Q: What is the target, and where is its site?

A: It is a mobile element protein from Pseudomonadota, possibly a single domain of it. The site is mostly helical, mixing hydrophobic side chains with several arginines. All structures and binding effects here come from evaluating computer models, not from measurement.

Q: The target sequence is MLLSERQRLQITPKGLHPSIEAIVAAIKAQLDEIEGQMVGHVREHFGELDRLLQSASGIGPVASATLIAELPELGRLNRREIAALVGIAPMANDSGASKGRRRIQGGRFDVRRVLYMAALTASRRNPTIKTFYDRLIAAGKLPKVALVACMRKLLTTLNAMVRTNKTWDNSLHGA

The starting minibinder, 63 residues long, is MIENLSPEEKVEFEYLKTELAKRYPKEFGDPADEPLLVEFFQSLKSYGISVDEAIKEVDELHQ

Modelled complex:
Amino acid sequence: MLLSERQRLQITPKGLHPSIEAIVAAIKAQLDEIEGQMVGHVREHFGELDRLLQSASGIGPVASATLIAELPELGRLNRREIAALVGIAPMANDSGASKGRRRIQGGRFDVRRVLYMAALTASRRNPTIKTFYDRLIAAGKLPKVALVACMRKLLTTLNAMVRTNKTWDNSLHGA
Amino acid sequence: MIENLSPEEKVEFEYLKTELAKRYPKEFGDPADEPLLVEFFQSLKSYGISVDEAIKEVDELHQ
């Protein structure tokens, strides 16, 4: 109904609907402004870290801000510890196991989602990640298993980049 | 942000958002995540990955 209401406001007689539309527009504008301010604050206070993270293909300003905010342990743990902390378990399709996935995801869901979006593009376009993905496929792994492995490789590489203060380097097989 | 998209890109983005939210509402259906989805879309465009290709890959992940 609300979506239909917004569409109808473009063709609906004014009155009650203009006041509702004004409220909706104000809320939407405030949300957009808050998101823009968040990205700006991250850049002001974590500029070097943000630049490091964004050097990885698929990691943009919002993804970087999410990682900075939701994964402060990045660069402070070894590769095994950081992967365990994020909980990069198989991305099971389950309506019933959503509670299990939620438990595994505890505060790190946003991190896993960032990694999986990045891994999706990186498995196609990042020479290091693509080579890794293609090798797993050739070894008979299911695409979703290979993608989860790419998420883990991306995470551990980002962790090493932060630890060593070095940007992404496609000439290496990941740290 | 969505305001940085061209009119044509906004149409394509809305298609991506709607299709993903329909299929996987827990992962893609929260309006608060729109900035992340816009960024994902822009990444796809920058690497020449079509929206339909991206949706197929997300489907492969979920079977």
């Amino acid at each position: 109904m609300l979506l239909s209401e917004r569409q109808r406001l473009q063709i609906t007689p004014k009155g009650l609907h203009p006041s509702i539309e004004a409220i909706v527009a104000a809320i939407k504008a405030q949300l957009d402004e808050i998101e823009g301010q968040m990205v700006g604050h991250v850049r002001e206070h974590f500029g070097e870290l943000d630049r490091l993270l964004q050097s990885a293909s698929g990691i943009g300003p919002v993804a970087s801000a999410t990682l900075i905010a939701e994964l402060p342990e990045l660069g402070r743990l070894n590769r095994r510890e950081i992967a365990a902390l994020v909980g990069i378990a198989p991305m099971a399709n389950d309506s019933g196991a959503s509670k299990g996935r939620r438990r595994i995801q505890g505060g790190r869901f946003d991190v896993r989602r960032v990694l999986y979006m990045a891994a999706l593009t990186a498995s196609r376009r990042n020479p290091t990640i693509k080579t890794f993905y293609d090798r797993l496929i050739a070894a008979g792994k299911l695409p979703k298993v290979a993608l989860v492995a790419c998420m883990r490789k991306l995470l551990t590489t980002l962790n090493a980049m932060v630890r060593t203060n070095k940007t992404w380097d496609n000439s290496l097989h990941g740290a | 942000m969505i305001e940085n998209l061209s009119p044509e890109e906004k149409v394509e983005f809305e298609y991506l958002k709607t299709e993903l939210a329909k299929r996987y509402p827990k992962e893609f259906g929260d309006p608060a995540d729109e900035p992340l989805l816009v960024e994902f879309f822009q990444s796809l465009k920058s690497y020449g990955i079509s929206v339909d290709e991206a949706i197929k890959e997300v489907d492969e992940l979920h079977q």

What happens when binder Phe28, in helix 2, is mutated to Val?

A: Phe28 rests against target Tyr116 and Met117. The mutation is computed to be highly unfavorable, and the starting design remains the incumbent. The variant has no reliable modelled placement, perhaps because valine is too short to fill the space.

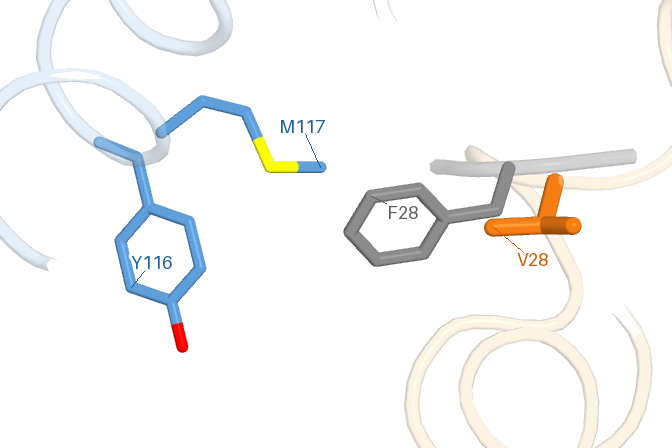
Phe28 to Val beside target Tyr116 and Met117, with the old side chain gray, the new one orange and target residues blue. The close-ups each come from a single predicted structure, whose polar contacts are dashed; the description keeps to bonds found in a majority of the models.

Q: What about Lys22 to Ser, in helix 1?

A: Lys22 makes no consistent contact with the target. Predicted binding is much stronger, and this variant becomes the incumbent. Ser22 makes none either, but the binder shifts: its Phe28 reaches target Leu120, its Leu61 meets Pro143, and its Glu60 forms a salt bridge with Arg124, while some contacts at binder Tyr47 and Ile49 disappear. The benefit seems indirect, and its cause is unclear.

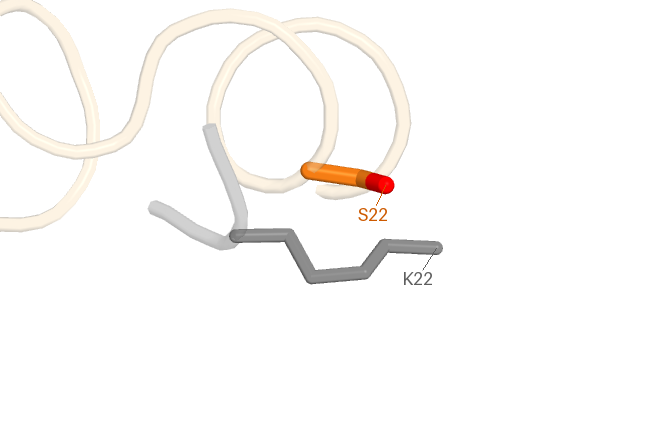
Lys22 to Ser, with no target residue near enough to draw.

Q: And Tyr47 to Met, in helix 3?

A: Tyr47 hydrogen-bonds to target Ser57 and lies against Thr121 and Arg125. The variant is expected to be a much weaker binder. Met47 touches target Thr121, Arg124 and Arg125, but the Ser57 bond is gone and the binder moves, pulling its Phe28 off Tyr116 and Leu120. This polar corner may favor a side chain capable of polar interactions.

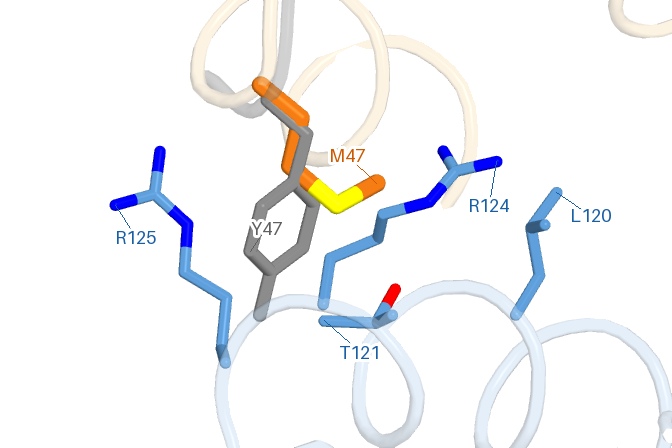
Tyr47 to Met near target Thr121, Arg124 and Arg125, with the old binder overlaid on the new pose.

Q: How does Leu61 to Phe, in helix 4, fare?

A: Leu61 sits against target Pro143 and Leu147. The mutation is predicted to destabilize the complex greatly. Phe61 lies instead against target Tyr116, Val148 and Met151, and the binder shifts. The ring probably cannot fit where leucine does.

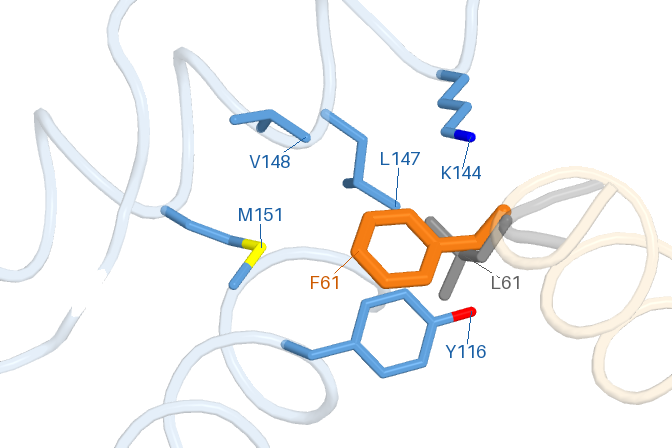
Leu61 to Phe near target Tyr116, Leu147, Val148 and Met151, with the old binder overlaid on the new pose.

Q: What does Phe28 to Val do with Ser22 present?

A: In the incumbent, Phe28 touches target Leu120 as well as Tyr116 and Met117. Predicted binding is far weaker. Again no dependable binding arrangement emerges, consistent with valine being too small here.

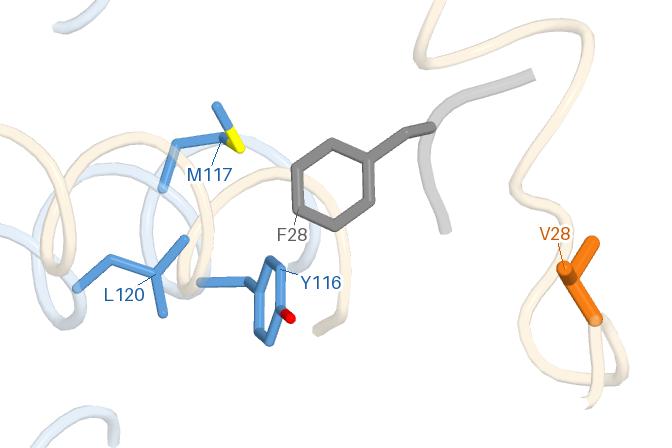
Phe28 to Val near target Tyr116, Met117 and Leu120, with the variant overlaid on the earlier pose.

Q: And Leu36 to Phe, in helix 3?

A: Leu36 nestles among target Val62, Ala63, Arg113, Val114 and Met117. The change is computed to be very unfavorable. Phe36 keeps Arg113 and Val114 and reaches Asp110, but loses the other three as the binder moves. This largely hydrophobic hollow appears too tight for a ring.

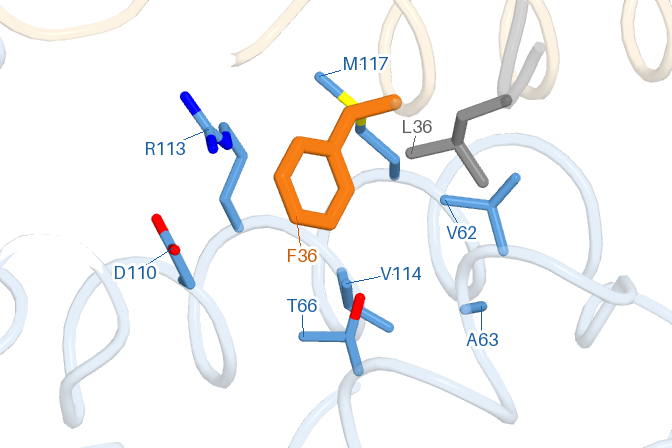
Leu36 to Phe among target Val62, Ala63, Asp110, Arg113, Val114 and Met117.

Q: What about Asp33 to Met, in the same helix?

A: Asp33 leans on target Arg113 and forms a salt bridge with it. The mutation is predicted to stabilize the complex, so the incumbent now carries Ser22 and Met33. Methionine stays against Arg113 and also reaches target Met117, while binder His62 gains a hydrogen bond to Tyr116. The added hydrophobic contact plausibly outweighs the salt bridge, since such pairs often contribute little when exposed to water.

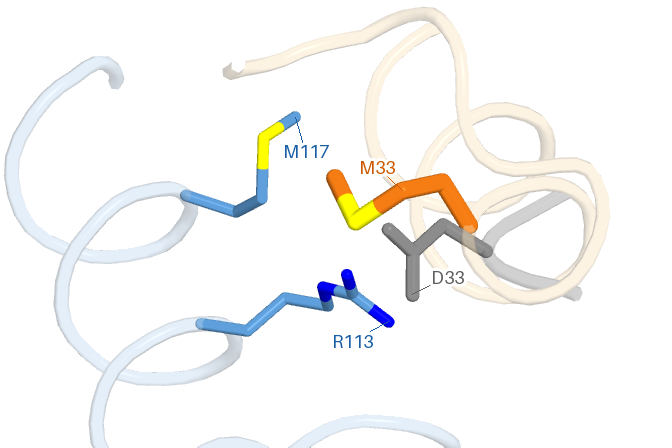
Asp33 to Met beside target Arg113 and Met117.

Q: What happens with Leu61 to Tyr?

A: Leu61 now lies against target Leu120, Tyr133 and Leu147. A much weaker binder is expected. Tyr61 keeps those neighbors, adds Pro143 and Arg124, and hydrogen-bonds to Ser123 and Arg124, while binder Leu36 loses target Arg113. The richer contacts do not explain the result, though a ring may strain the fit, as with Phe.

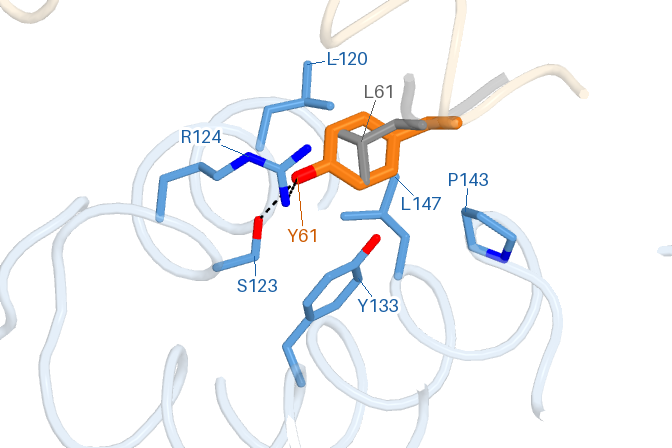
Leu61 to Tyr among target Leu120, Ser123, Arg124, Tyr133, Pro143 and Leu147.

Q: And Val58 to Ile, in helix 4?

A: Val58 only grazes target Leu120. Predicted binding is much weaker. Ile58 presses against Leu120 and Tyr116, but binder Glu27 and Phe28 both lose that tyrosine. The extra bulk may displace helix 2.

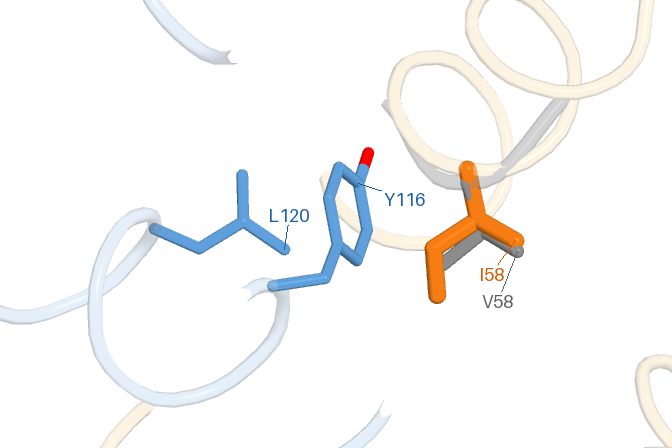
Val58 to Ile beside target Tyr116 and Leu120, with the old binder overlaid on the new pose.

Q: How about Ile49 to Pro, in the loop between helices 3 and 4?

A: Ile49 rests on target Arg125. This mutation is computed to be strongly unfavorable. Pro49 touches target Arg124 instead, binder Tyr47 loses its bond to Ser57, and helix 2 again leaves Tyr116. Proline restricts the backbone and may reshape the loop.

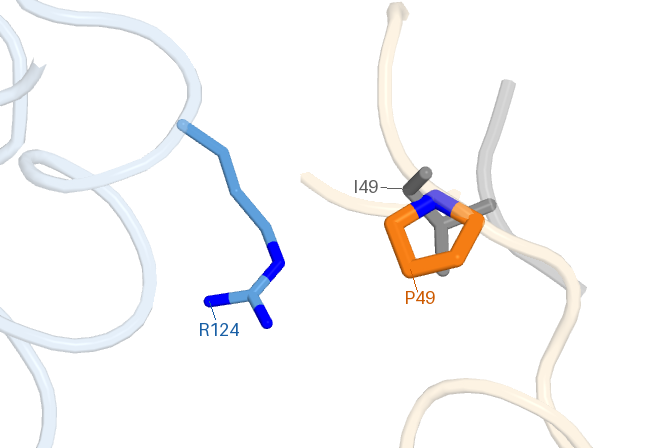
Ile49 to Pro beside target Arg124, with the old binder overlaid on the new pose.

Q: What does Glu39 to Pro, in helix 3, do?

A: Glu39 lies along target Gly60, Pro61 and Val62 and hydrogen-bonds to the backbone of Val62 and Ala63. A large destabilization of the complex is predicted, with no well-defined pose. A carboxylate suits the exposed backbone NH groups at the start of a target helix. Proline cannot supply one and may also distort the binder's own helix.

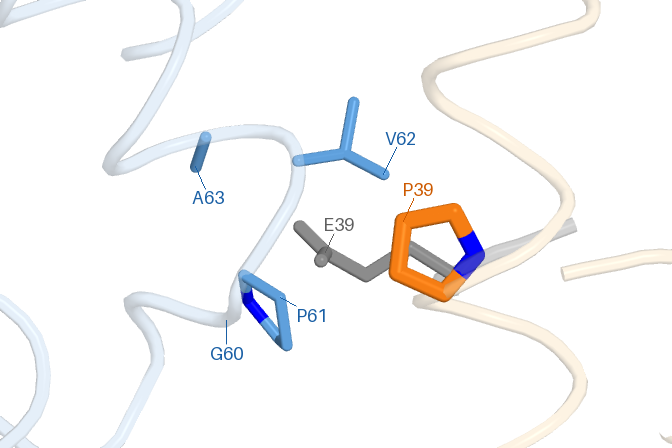
Glu39 to Pro near target Gly60, Pro61, Val62 and Ala63, with the variant overlaid on the earlier pose.

Q: And Tyr47 to Glu?

A: Here Tyr47 bonds to target Ser57 and leans on Arg125. Predicted binding is essentially unchanged, so the incumbent keeps Tyr47. Glu47 forms salt bridges with target Arg124 and Arg125, while binder Glu57 switches from Arg125 to Arg124. Charge pairing may compensate for the lost tyrosine in a way methionine cannot.

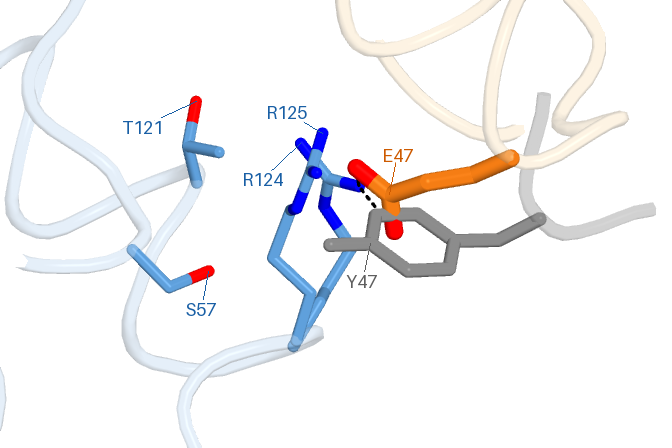
Tyr47 to Glu near target Ser57, Thr121, Arg124 and Arg125.

Q: What about His62 to Asn, in helix 4?

A: His62 hydrogen-bonds to target Tyr116 and packs against it and Lys144. The variant is expected to be a far weaker binder. Asn62 merely brushes Tyr116, suggesting that a small amide lacks the reach and surface of the histidine ring.

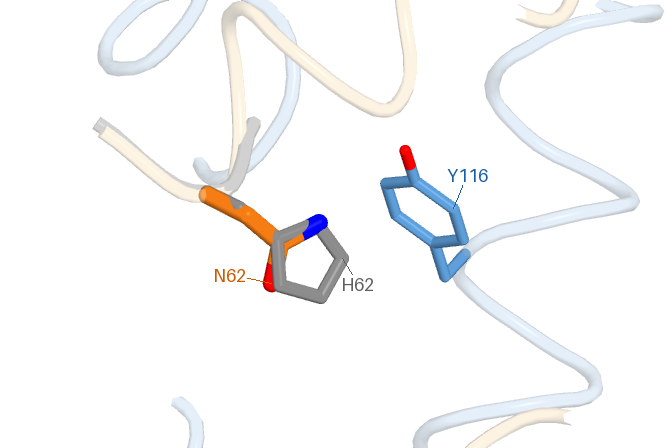
His62 to Asn beside target Tyr116, with the old binder overlaid on the new pose.

Q: How does Glu39 to Tyr fare?

A: Glu39 holds the backbone of target Val62 and Ala63. Predicted binding is much weaker, and the models give no trustworthy placement. Tyrosine can hydrogen-bond, but a bulky neutral ring is probably a poor substitute for a carboxylate.

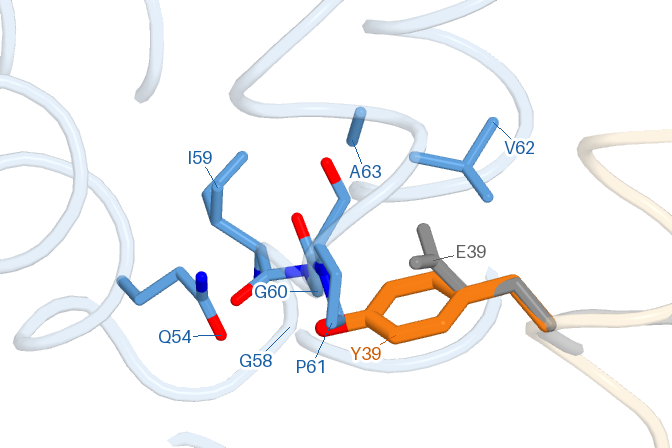
Glu39 to Tyr near target Gly60, Pro61, Val62 and Ala63, with the variant overlaid on the earlier pose.

Q: And Glu39 to Met?

A: The same backbone bonds are at stake, along with packing against target Gly60, Pro61 and Val62. The mutation is computed to be highly unfavorable, and the pose is again uncertain. Methionine is close to glutamate in size and sits well in helices, which points to the missing acidic group as the problem.

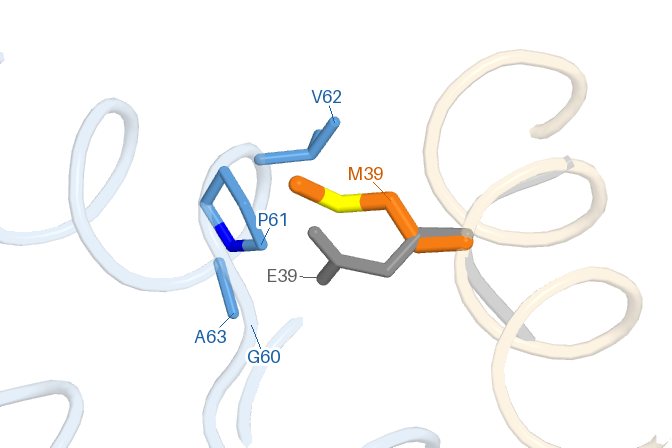
Glu39 to Met near target Gly60, Pro61, Val62 and Ala63, with the variant overlaid on the earlier pose.

Q: What happens with Phe28 to Ile?

A: Phe28 currently touches target Tyr116 and Met117. The variant is expected to be a stronger binder and becomes the incumbent. Ile28 keeps only Tyr116, but binder Leu37 now meets target Met117, Val58 settles on Leu120, and Gln63 reaches Pro143, though binder Tyr47 loses its bond to Ser57. Isoleucine may retain enough bulk while letting its neighbors pack closer. Valine is assessed only without Met33, so the extra carbon may not be the whole difference.

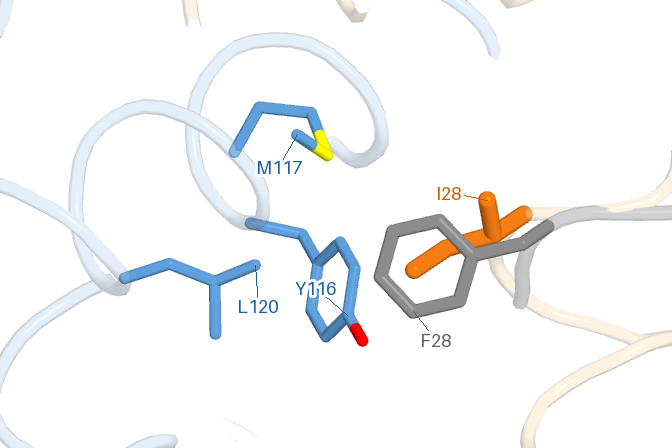
Phe28 to Ile near target Tyr116, Met117 and Leu120.

Q: And Glu39 to Asp?

A: Glu39 still spans target Gly60 to Ala63 and bonds to the backbone there. The change is computed to be about neutral, so Glu39 stays. Asp39 loses target Pro61 but preserves the hydrogen bonds to Val62 and Ala63, suggesting that the carboxylate matters more than side-chain length.

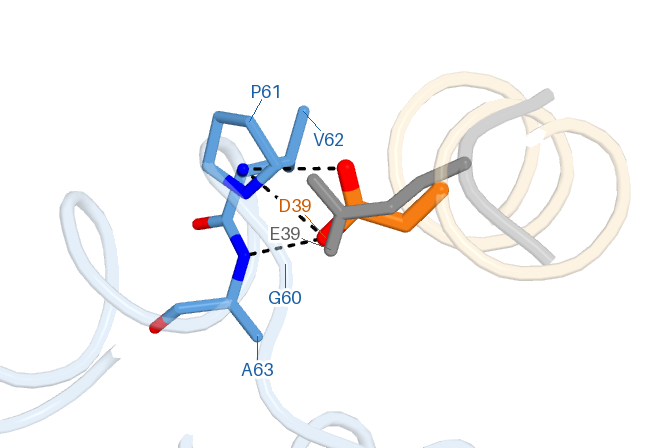
Glu39 to Asp beside target Gly60, Pro61, Val62 and Ala63.

Q: Which design is best overall?

A: The one combining Lys22 to Ser, Asp33 to Met and Phe28 to Ile. Its predicted binding is far stronger than the starting design's, and its interface is modelled with confidence.

Its sequence is MIENLSPEEKVEFEYLKTELASRYPKEIGDPAMEPLLVEFFQSLKSYGISVDEAIKEVDELHQ

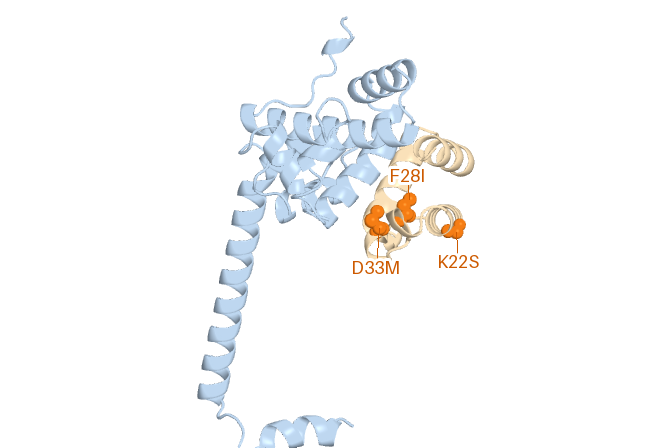
The whole final complex, with the target pale blue, the binder pale orange and side chains that differ from the start as orange spheres.

Q: What does this target want from a binder?

A: The predictions favor an acid, Glu or Asp, at binder position 39, facing the backbone of target Val62 and Ala63. They also favor nonaromatic hydrophobic side chains fitted closely to the target: Leu36 in the hollow by Val62 and Val114, Met33 across Arg113 and Met117, Ile28 on Tyr116, Val58 on Leu120, and Leu61 among Leu120, Tyr133 and Leu147.

Binder His62 supplies a ring and a hydrogen bond to target Tyr116, and either Tyr or Glu at binder position 47 suits the surface around target Arg125. Away from the interface, Ser is favored over Lys at binder position 22.

The binder changes to avoid, according to the predictions, are aromatic rings at 36 and 61, extra bulk at 58, Val at 28, Met at 47, Pro at 49, Asn at 62, and loss of the acid at 39.